A tryptophan on a surface strand, with arginines close by and a helix alongside, gives this site its character: one broad aromatic ring in strongly charged surroundings. It belongs to the gliding motility lipoprotein GldD from Bacteroidota, and the binder facing it is an antibody Fv, a heavy and a light variable domain. Every structure and every effect on binding described here was computed, not measured.

Target, GldD: MSKNMKKNKYIIIAIFSLLMFSSCQQYTPLPRAYFRIKLNEKQYTKSDTTKPYIFEYPSNIARIVTRNNNEWFDIVYPQYNARIYCSYTPIKNNFYEISEDSRTFVYKHSIKADAITEQAFENTNNDVYGILYEIRGNTASSVQFVLTDSTKNFLRGALYFNNRPNKDSLAPVINYIKDDVIRIMETTKWQ

Starting binder, heavy then light chain: VH: QVQLVQSGAEVKKPGASVKVSCRASGYDFRDSIISWVRQAPGQGLEWMGWIMTGYEDADYSQKLQGRVTMTTDTSTNTVYMELRTLQSDDTAVYYCARYFAIPTGKRPSDSGAVWGQGTTVTVSS VL: DVVMTQSPLSLPVTLGQPASISCRSSQSLVFSGGLSLFNWFQQGPGQSPRRLIYKVSNRASGVPDRFSGSGSGTDFTLKISRVEAEDVGVYYCMQETHSYLTFGGGTKVEIK

Folding the sequences together gives this model.
Amino acid sequence: MSKNMKKNKYIIIAIFSLLMFSSCQQYTPLPRAYFRIKLNEKQYTKSDTTKPYIFEYPSNIARIVTRNNNEWFDIVYPQYNARIYCSYTPIKNNFYEISEDSRTFVYKHSIKADAITEQAFENTNNDVYGILYEIRGNTASSVQFVLTDSTKNFLRGALYFNNRPNKDSLAPVINYIKDDVIRIMETTKWQ
Amino acid sequence: QVQLVQSGAEVKKPGASVKVSCRASGYDFRDSIISWVRQAPGQGLEWMGWIMTGYEDADYSQKLQGRVTMTTDTSTNTVYMELRTLQSDDTAVYYCARYFAIPTGKRPSDSGAVWGQGTTVTVSS
Amino acid sequence: DVVMTQSPLSLPVTLGQPASISCRSSQSLVFSGGLSLFNWFQQGPGQSPRRLIYKVSNRASGVPDRFSGSGSGTDFTLKISRVEAEDVGVYYCMQETHSYLTFGGGTKVEIK
């Protein structure tokens, strides 16, 4: 049991390591119009503790809308017309197949991207491993993520905006919500 | 149990538009990509574009860019394909197909497994 | 666009005999992680297409084991070990590695 967990962890790290050497990130200066977007202070709380996953999210500005029991949920930001579309998949001896399909989904959604940056994530204390995808260019989603323990749990999410607005004008909001995605990744626990 | 059921045959004149519907059942509508593929009489299959049903985000073939629009109605689990400025060489059978499912552990290999029955669109004067 | 070239265009077969169809792409179909997103479809007379093979060699649900796929990079093959009467129709290869999905021109399989 522990040997299989260590083997899968090595495989996850090896897959992520092949993609860890990112190019230099380009910085895009924010336009002055972004001063008009109100970015409230966040109050983080725990998600529903009855689920196979628990994470922290900013409950004063976002709410979780559950679909299809535990498998689909959205983290909805009404003030920003934004959602993190999330799915949870229990792993049943099919981790490699789920991982392949998940990666394919990210890259096919991002075919018109100017750049895709992958940042590996690891929290060994909680058995949480993942990738943060930052996607630049004319794409439907600028931020996506994957979290897994490689044996039982697979969680993914993608940030979308309603009505597909101009992404350059949304950069402050994207960065603001990306901090929440990082917080979710850092605070996720399996149960 | 997974089904894609399309709207009926249409006869159109050149310059008109057609809107074909594709209703999904037996799976979670918001976790897939629907492709549209057409087949002119005696010809092969031609990909028209796809739509991500969970996000209503579409991408179209370069040939049809500007003439085709794909939309969804999540309350009825339906995808629509509208082709504008019809010409006689748009006469074809139009298919919807489920192209790619988000991984669920139950059906990770279902991409492209289900096709609609096809909708004949005839463009003639 | 990626061009998919099938051969032969027409394949008369004898019942019970093997058959083989080739598909060549103008570009490598290797996707992230070494996968190739390459498919085979079959369209019977008057029917919608159905998927036979995905990811080069995986049989779709309900496809008999007489069908097998192989290949890598730019060259792919569909084999039918023993042709049966229900196997008539047009077979199409399709790639989804690249942004625009493209089909081969088709191979018509008919009984001699």
């Amino acid at each position: 049991m522990s040997k299989n967990m260590k083997k899968n962890k090595y495989i996850i790290i090896a897959i992520f390591s092949l993609l860890m050497f990112s190019s230099c990130q380009q910085y895009t200066p924010l336009p002055r119009a972004y001063f008009r977007i109100k970015l409230n202070e966040k109050q983080y709380t725990k998600s529903d503790t009855t689920k196979p996953y628990i994470f922290e999210y900013p409950s004063n500005i976002a709410r979780i809308v559950t679909r299809n029991n535990n498998e689909w949920f959205d983290i909805v930001y009404p003030q920003y017309n934004a959602r993190i579309y999330c799915s949870y998949t229990p792993i049943k001896n099919n981790f490699y197949e789920i991982s392949e399909d998940s990666r394919t989904f990210v890259y096919k959604h991002s075919i018109k991207a100017d750049a895709i940056t992958e940042q590996a994530f690891e929290n060994t204390n909680n058995d949480v491993y993942g990738i943060l995808y930052e996607i630049r260019g004319n794409t439907a989603s600028s931020v996506q993520f994957v979290l897994t323990d490689s044996t039982k749990n697979f969680l993914r999410g993608a940030l979308y905006f309603n009505n597909r607005p101009n992404k350059d004008s949304l950069a402050p909001v994207i960065n603001y919500i990306k901090d929440d995605v990082i917080r979710i990744m850092e605070t996720t626990k399996w149960q | 149990q997974v089904q894609l059921v399309q709207s009926g045959a249409e006869v159109k004149k050149p310059g008109a538009s057609v809107k074909v519907s594709c209703r999904a059942s037996g799976y979670d509508f918001r976790d897939s990509i629907i492709s549209w593929v057409r087949q002119a009489p005696g010809q092969g299959l031609e990909w028209m574009g796809w739509i991500m049903t969970g996000y209503e985000d579409a991408d179209y073939s370069q040939k049809l860019q500007g003439r085709v629009t794909m939309t969804t109605d999540t309350s009825t689990n339906t995808v629509y394909m509208e082709l504008r400025t019809l010409q006689s060489d748009d006469t074809a059978v139009y298919y919807c197909a489920r192209y790619f499912a988000i991984p669920t552990g139950k059906r990770p290999s279902d991409s492209g497994a289900v096709w609609g029955q096809g909708t004949t669109v005839t463009v003639s004067s | 666009d990626v061009v998919m070239t099938q051969s032969p265009l027409s394949l008369p077969v004898t019942l019970g005999q093997p058959a083989s169809i080739s598909c060549r792409s103008s570009q490598s179909l290797v996707f992230s992680g070494g996968l190739s997103l390459f498919n085979w479809f079959q369209q019977g007379p008057g029917q919608s297409p159905r998927r036979l093979i995905y990811k080069v060699s995986n049989r779709a649900s309900g496809v008999p084991d007489r069908f097998s796929g192989s290949g890598s990079g730019t060259d792919f093959t569909l084999k039918i070990s023993r042709v049966e009467a229900e196997d008539v129709g047009v077979y199409y290869c399709m790639q989804e590695t690249h942004s625009y999905l493209t089909f081969g021109g088709g191979t018509k399989v008919e009984i001699k």

Residues are numbered sequentially along each chain. The tryptophan is target W72. The neighbouring helix includes target E97, E100, D101, R103, T104, F105, Y107 and K108, so acids, bases and aromatic rings all lie within the binder's reach. Each candidate below starts from the running best, the strongest predicted design so far.

Problem: The first candidate carries heavy-chain D28->S + Y55->N + F100->R and light-chain S99->Q. The mutations fall in CDR-H1, H2, H3 and L3, and two of them remove aromatic rings. What happens to binding?

Solution: The modelled interaction gets weaker, and the running best stays as it was. There, heavy-chain D28 lies against target W72, Y55 against Y85 and Y160, and F100 against T104 and F105, while light-chain S99 touches I111. The model cannot place the variant reliably, so its new contacts are unreadable. Losing two aromatic side chains that meet target rings may contribute, but the four mutations are not separated.

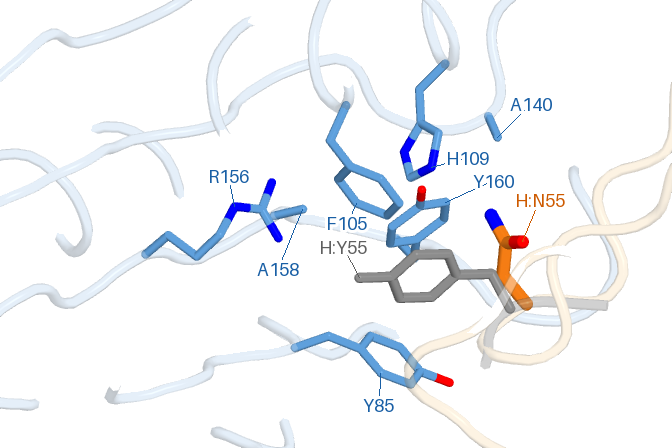
Heavy-chain Y55->N, old side chain gray and new one orange, laid onto the earlier design's pose with target Y85, F105, H109, A140, R156, A158 and Y160 in blue. Dashes in these pictures mark polar contacts in a single prediction; the text counts only contacts that most of the models share.

Problem: Now take two CDR-H3 mutations, heavy-chain R107->Q + S109->M. One removes a positive charge; the other replaces a small polar side chain with a long, greasy one. Help or hindrance?

Solution: The pair is predicted to be helpful, and both mutations enter the running best. Position 107 has no steady target contact before or after. Position 109 goes from none to several: M109 lies against target D101, T104 and F105, and its backbone hydrogen-bonds to D101. The larger side chain probably fills space that serine left open, though the contribution of R107->Q remains untested.

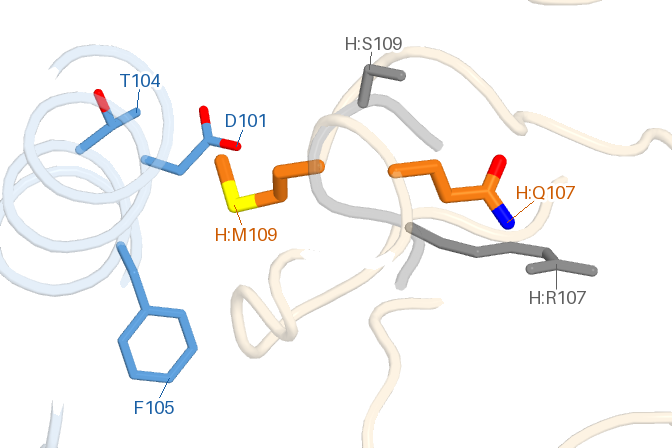
Heavy-chain S109->M and R107->Q, with the old binder laid onto the new pose, near target D101, T104 and F105.

Problem: The next candidate combines heavy-chain G54->K + D57->L in CDR-H2 with Y99->T + G105->W in CDR-H3. Two glycines gain bulk, and an acid becomes greasy. Can the loops absorb this?

Solution: The set is predicted to be strongly harmful and is dropped. In the running best, D57 forms a salt bridge with target R164 and also touches A140, G105 offers a backbone hydrogen bond to N94, G54 only grazes Y85, and Y99 has no steady contact. No trustworthy pose emerges for the variant. Leucine cannot replace the charge pairing at 57, which is one likely cost among four simultaneous mutations.

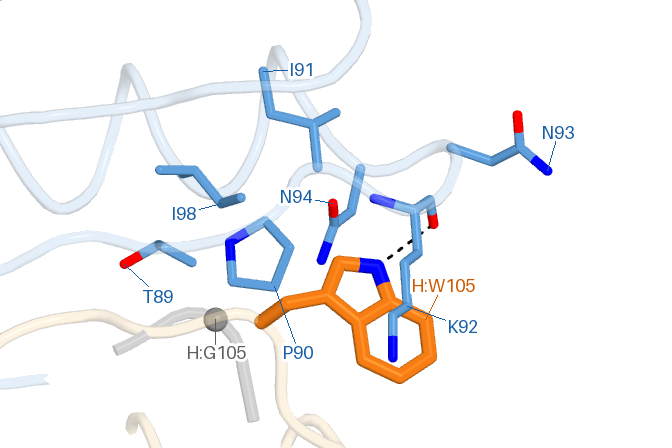
Heavy-chain G105->W, shown with target T89, P90, I91, K92, N93, N94 and I98.

Problem: Consider heavy-chain T104->M + P108->H, both in CDR-H3. One side chain becomes longer and greasier, the other polar and aromatic. Does the loop hold on as well?

Solution: This candidate is expected to reduce affinity, so the running best is unchanged. M104 still lies against target W72 and adds S87, but the backbone hydrogen bond from position 104 to T89 disappears. P108 rests on E97, whereas H108 only grazes N94 and D101. Elsewhere, heavy-chain D31 gains a salt bridge with R67 while K106 loses its own with E71. The lost polar contacts plausibly outweigh the gains, but the two mutations cannot be ranked.

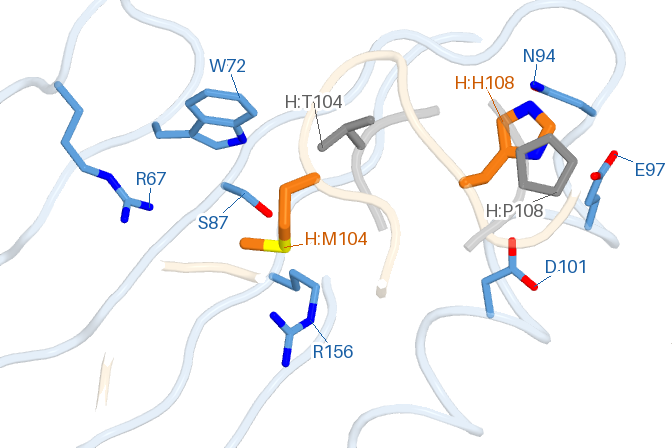
Heavy-chain T104->M and P108->H, with target R67, W72, S87, N94, E97, D101 and R156.

Problem: Heavy-chain D28->S and Y55->N return, this time with E56->Y + G105->K. The changes cover CDR-H1, H2 and H3. Does the new company alter the result?

Solution: The modelled interaction gets much weaker, and none of the four is kept. D28 now has a salt bridge with target R67 to lose, Y55 has its contacts with Y85 and Y160, and G105 has its backbone hydrogen bond to N94; E56 merely brushes R164. Again the variant has no dependable pose. Serine cannot keep the charge pairing at 28, nor asparagine the aromatic surface at 55, so both are reasonable suspects, not proven culprits.

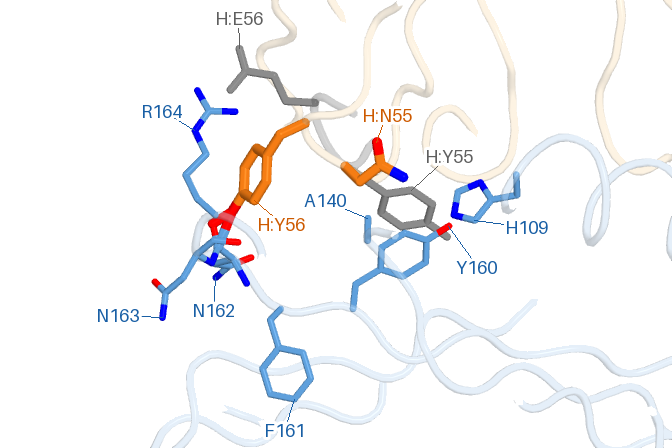
Heavy-chain Y55->N and E56->Y, beside target H109, A140, Y160, F161, N162, N163 and R164.

Problem: Heavy-chain K106->G in CDR-H3 removes a charge, while light-chain S32->R in CDR-L1 adds one. How does the exchange balance?

Solution: The pair is predicted to be harmless, with no clear change, and the running best keeps K106 and S32. The lysine's salt bridge with target E71 goes, but the backbone of G106 hydrogen-bonds to T89 and N94. Serine's hydrogen bond to R103 goes too; R32 sits near that like-charged arginine, yet touches Y107 and pairs with E118. Smaller contacts also come and go, including the loss of heavy-chain D57's salt bridge with R164. Gains and losses seem to offset each other.

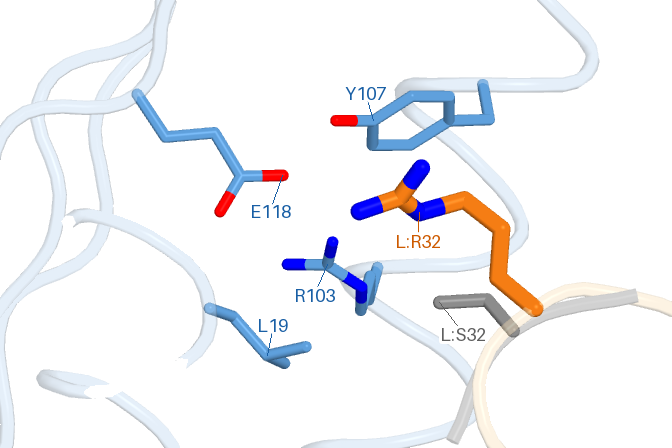
Light-chain S32->R, with target L19, R103, Y107 and E118.

Problem: Heavy-chain R30->Y swaps a charged CDR-H1 side chain for an aromatic one, and light-chain K55->R keeps the charge in CDR-L2. Is either exchange tolerated?

Solution: Together they are expected to reduce affinity, and neither is carried forward. At light-chain 55, arginine keeps both salt bridges, to target E100 and D101. At heavy-chain 30, arginine hydrogen-bonds to Y85 despite the like charges of R67 and R83 nearby, while tyrosine finds no steady contact. The contacts therefore point towards position 30 as the likelier source of the loss, although the mutations were not tried apart.

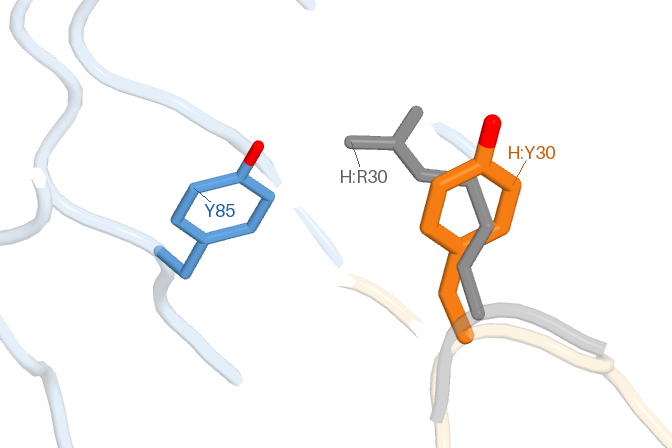
Heavy-chain R30->Y, with target Y85.

Problem: Heavy-chain P103->A + M109->S trims CDR-H3 at two points and puts back the serine that methionine had replaced at 109. What does trimming do?

Solution: The modelled interaction gets much stronger, and both mutations join the running best. The whole pose shifts. A103 now touches target E97 and I98, with a backbone hydrogen bond to D101. S109 hydrogen-bonds to E97 and D101 through its side chain and to E97 through its backbone. Some contacts are lost, including heavy-chain D28's salt bridge with R67 and D57's with R164. Smaller side chains may let the loop settle closer to the acidic helix, but the shift makes it hard to credit either one.

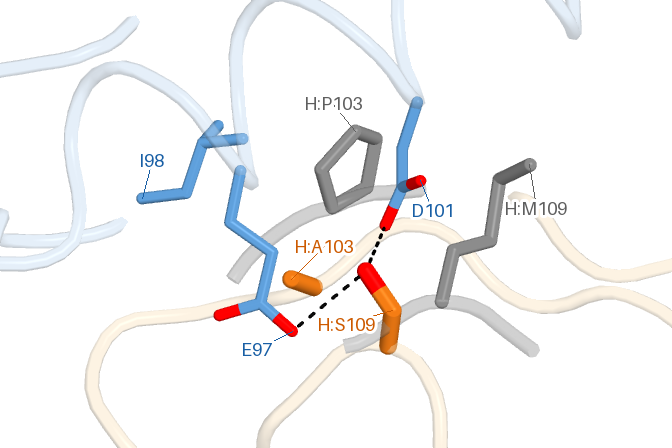
Heavy-chain P103->A and M109->S, with the old binder laid onto the new pose, near target E97, I98 and D101.

Problem: Heavy-chain D31->N in CDR-H1 gives up a negative charge, and light-chain L101->Y in CDR-L3 brings in a ring with a hydroxyl. Is the trade worthwhile?

Solution: It is expected to enhance affinity, and both mutations are kept. D31 has a salt bridge with target R156 and a hydrogen bond to S87; N31 retains only a hydrogen bond to R156. L101 has no steady contact, while Y101 hydrogen-bonds to K108. That new polar contact may repay the lost charge pairing. Other contacts also rearrange: heavy-chain R30 moves from W72 to Y85, and W50 lets go of K108.

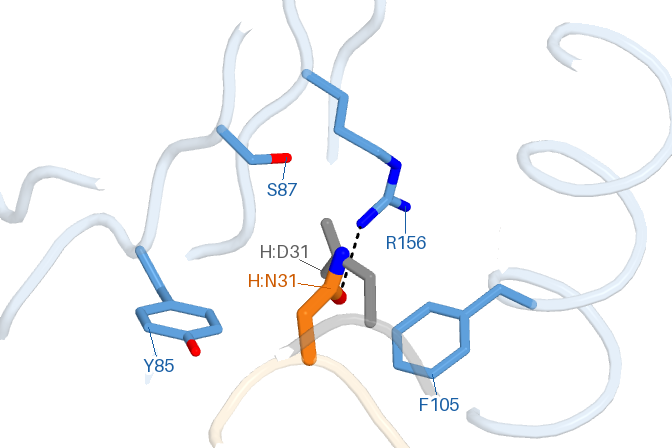
Heavy-chain D31->N, with target Y85, S87, F105 and R156.

Problem: Heavy-chain I102->R + P108->N makes two greasy CDR-H3 positions polar, one of them charged. Can the loop stay in place?

Solution: No; the modelled interaction gets much weaker, and the running best stands. I102 lies against target D101, S102, F105 and R156, whereas P108 only grazes E97. The variant's position cannot be modelled with confidence. Placing a positive charge where isoleucine meets F105 and R156 is a plausible problem, but P108->N changes at the same time.

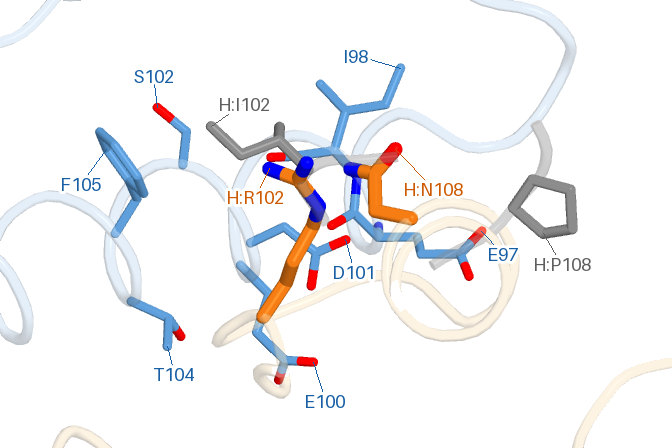
Heavy-chain I102->R and P108->N, laid onto the earlier design's pose, with target E97, I98, E100, D101, S102, T104 and F105.

Problem: Heavy-chain E56->Y adds a ring in CDR-H2, while S109->G strips a side chain from CDR-H3. Which way does the balance tip?

Solution: Neither way: the pair is predicted to be harmless, and the running best keeps E56 and S109. Y56 gains contact with target N162. G109 keeps the backbone hydrogen bond to E97 but loses the serine side chain's own bond. Heavy-chain D28, F29 and R30 gain contacts with W72, while light-chain F31 and L35 lose theirs with T104 and E100. New contacts appear to compensate for lost ones.

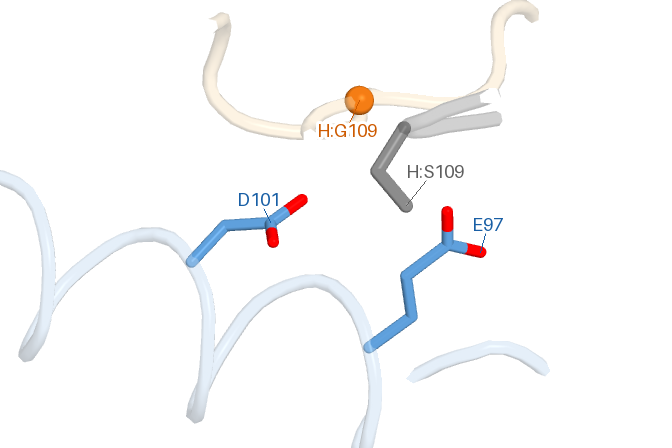
Heavy-chain S109->G, with target E97 and D101.

Problem: Heavy-chain D57->K reverses a charge in CDR-H2, and F100->L replaces a ring with a smaller greasy side chain in CDR-H3. How much does that matter?

Solution: The pair is predicted to be severely harmful and is rejected. D57 touches target A140; K57 instead sits near like-charged R164. F100 covers D101, T104, F105 and K108, but L100 reaches only T104 and F105. Light-chain E96 also loses its salt bridge with K108. Repulsion at 57 and reduced coverage at 100 both fit the result, and their shares are unknown.

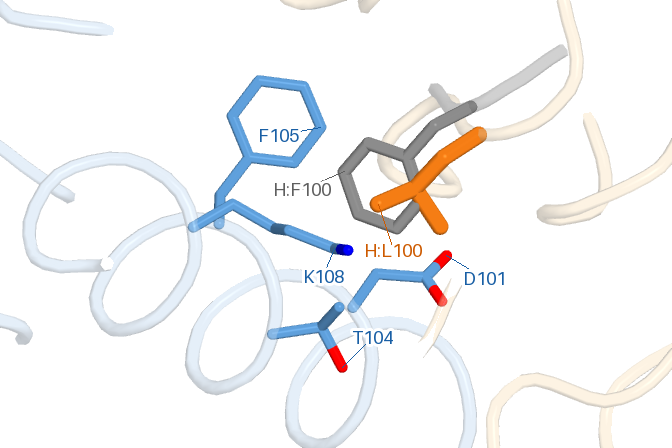
Heavy-chain F100->L, with target D101, T104, F105 and K108.

Problem: A broader candidate joins heavy-chain G54->V in CDR-H2, Y99->F + A101->G in CDR-H3, and light-chain E96->D in CDR-L3. Do these mostly modest changes add up?

Solution: They are predicted to be helpful, and all four enter the running best. V54 gains contact with target Y160. F99, like Y99, has no steady contact, and G101 still only brushes D101. Light-chain D96 preserves both the salt bridge and the backbone hydrogen bond to K108. Nearby, heavy-chain N31 reaches Y160 and Y55 reaches N163. The added greasy surface at 54 may help, but the set does not isolate it.

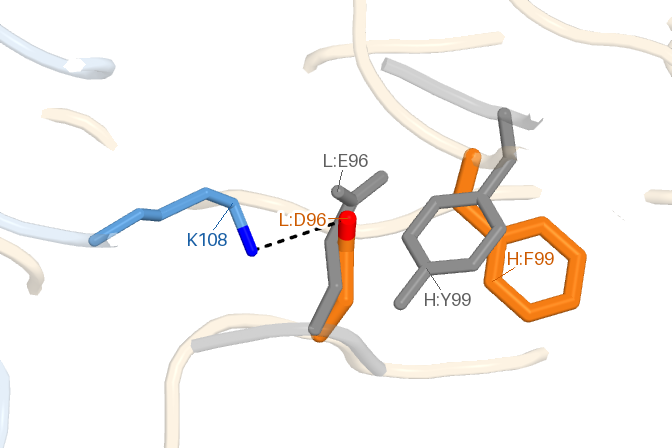
Light-chain E96->D and heavy-chain Y99->F, with target K108.

Problem: Finally, heavy-chain N31->F + I33->F puts two rings into CDR-H1. Does more aromatic surface pay off here?

Solution: It does not; the modelled interaction gets weaker, and neither mutation is adopted. N31 touches target F105 and Y160 and hydrogen-bonds to Y160. F31 keeps F105 and gains Y85, but loses Y160 entirely. At 33, both isoleucine and phenylalanine touch K108 and H109. The lost polar contact at 31 is a likely reason, though the contact list may miss strain caused by the larger F33.

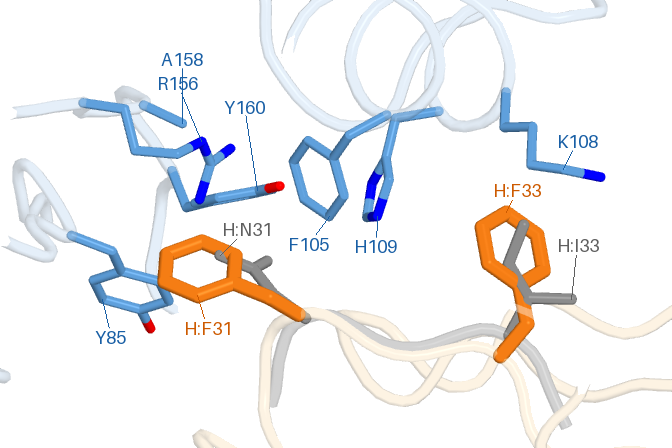
Heavy-chain N31->F and I33->F, with target Y85, F105, K108, H109, R156, A158 and Y160.

The overall best is therefore the running best that entered this last comparison. It is predicted to be far stronger than the start, and differs from it by heavy-chain D31->N, G54->V, Y99->F, A101->G, P103->A and R107->Q, plus light-chain E96->D and L101->Y. Heavy-chain position 109 is serine again.

Final binder, heavy then light chain: VH: QVQLVQSGAEVKKPGASVKVSCRASGYDFRNSIISWVRQAPGQGLEWMGWIMTVYEDADYSQKLQGRVTMTTDTSTNTVYMELRTLQSDDTAVYYCARFFGIATGKQPSDSGAVWGQGTTVTVSS VL: DVVMTQSPLSLPVTLGQPASISCRSSQSLVFSGGLSLFNWFQQGPGQSPRRLIYKVSNRASGVPDRFSGSGSGTDFTLKISRVEAEDVGVYYCMQDTHSYYTFGGGTKVEIK

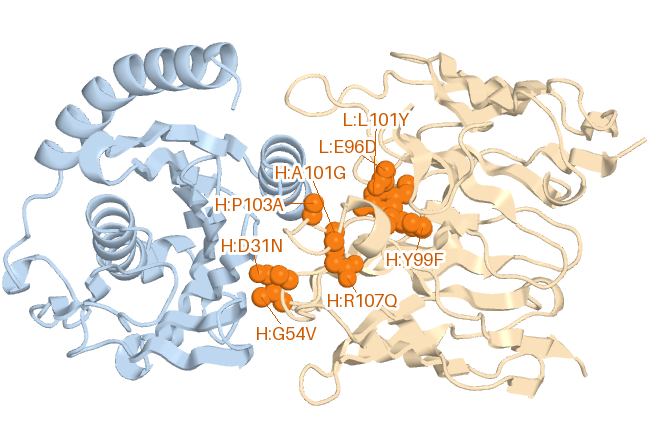
The whole final complex, target pale blue and binder pale orange, with the side chains that differ from the start as orange spheres.

What does this target want? The predictions favor a CDR-H3 that sets greasy side chains against the helix: an aromatic ring at heavy-chain 100 over target T104, F105 and K108, and isoleucine at 102 near D101, F105 and R156. Arginine at 100 or 102 and leucine at 100 appear only in losing candidates, always with other mutations. Small residues at 103 and 109 suit the final pose near E97 and D101, though methionine at 109 accompanied an earlier gain, so the best size there depends on the surrounding loop.

In CDR-H2, tyrosine at 55 and an acid at 57, facing R164, look worth keeping; their replacements always accompanied losses. So did bulk at heavy-chain 105, where glycine's backbone bonds to the target. In CDR-H1, polar asparagine at 31 looks better than phenylalanine, and arginine at 30 better than tyrosine, with the usual doubt about paired mutations. On the light chain, a base at 55 answers E100 and D101, while an acid at 96 and tyrosine at 101 both meet K108. Heavy-chain K106 pairs with E71, yet its loss was tolerated in one combination. Overall, the predictions favor matching each charge with its opposite, keeping rings where they already meet the target, and avoiding added bulk or charge where the loop sits close.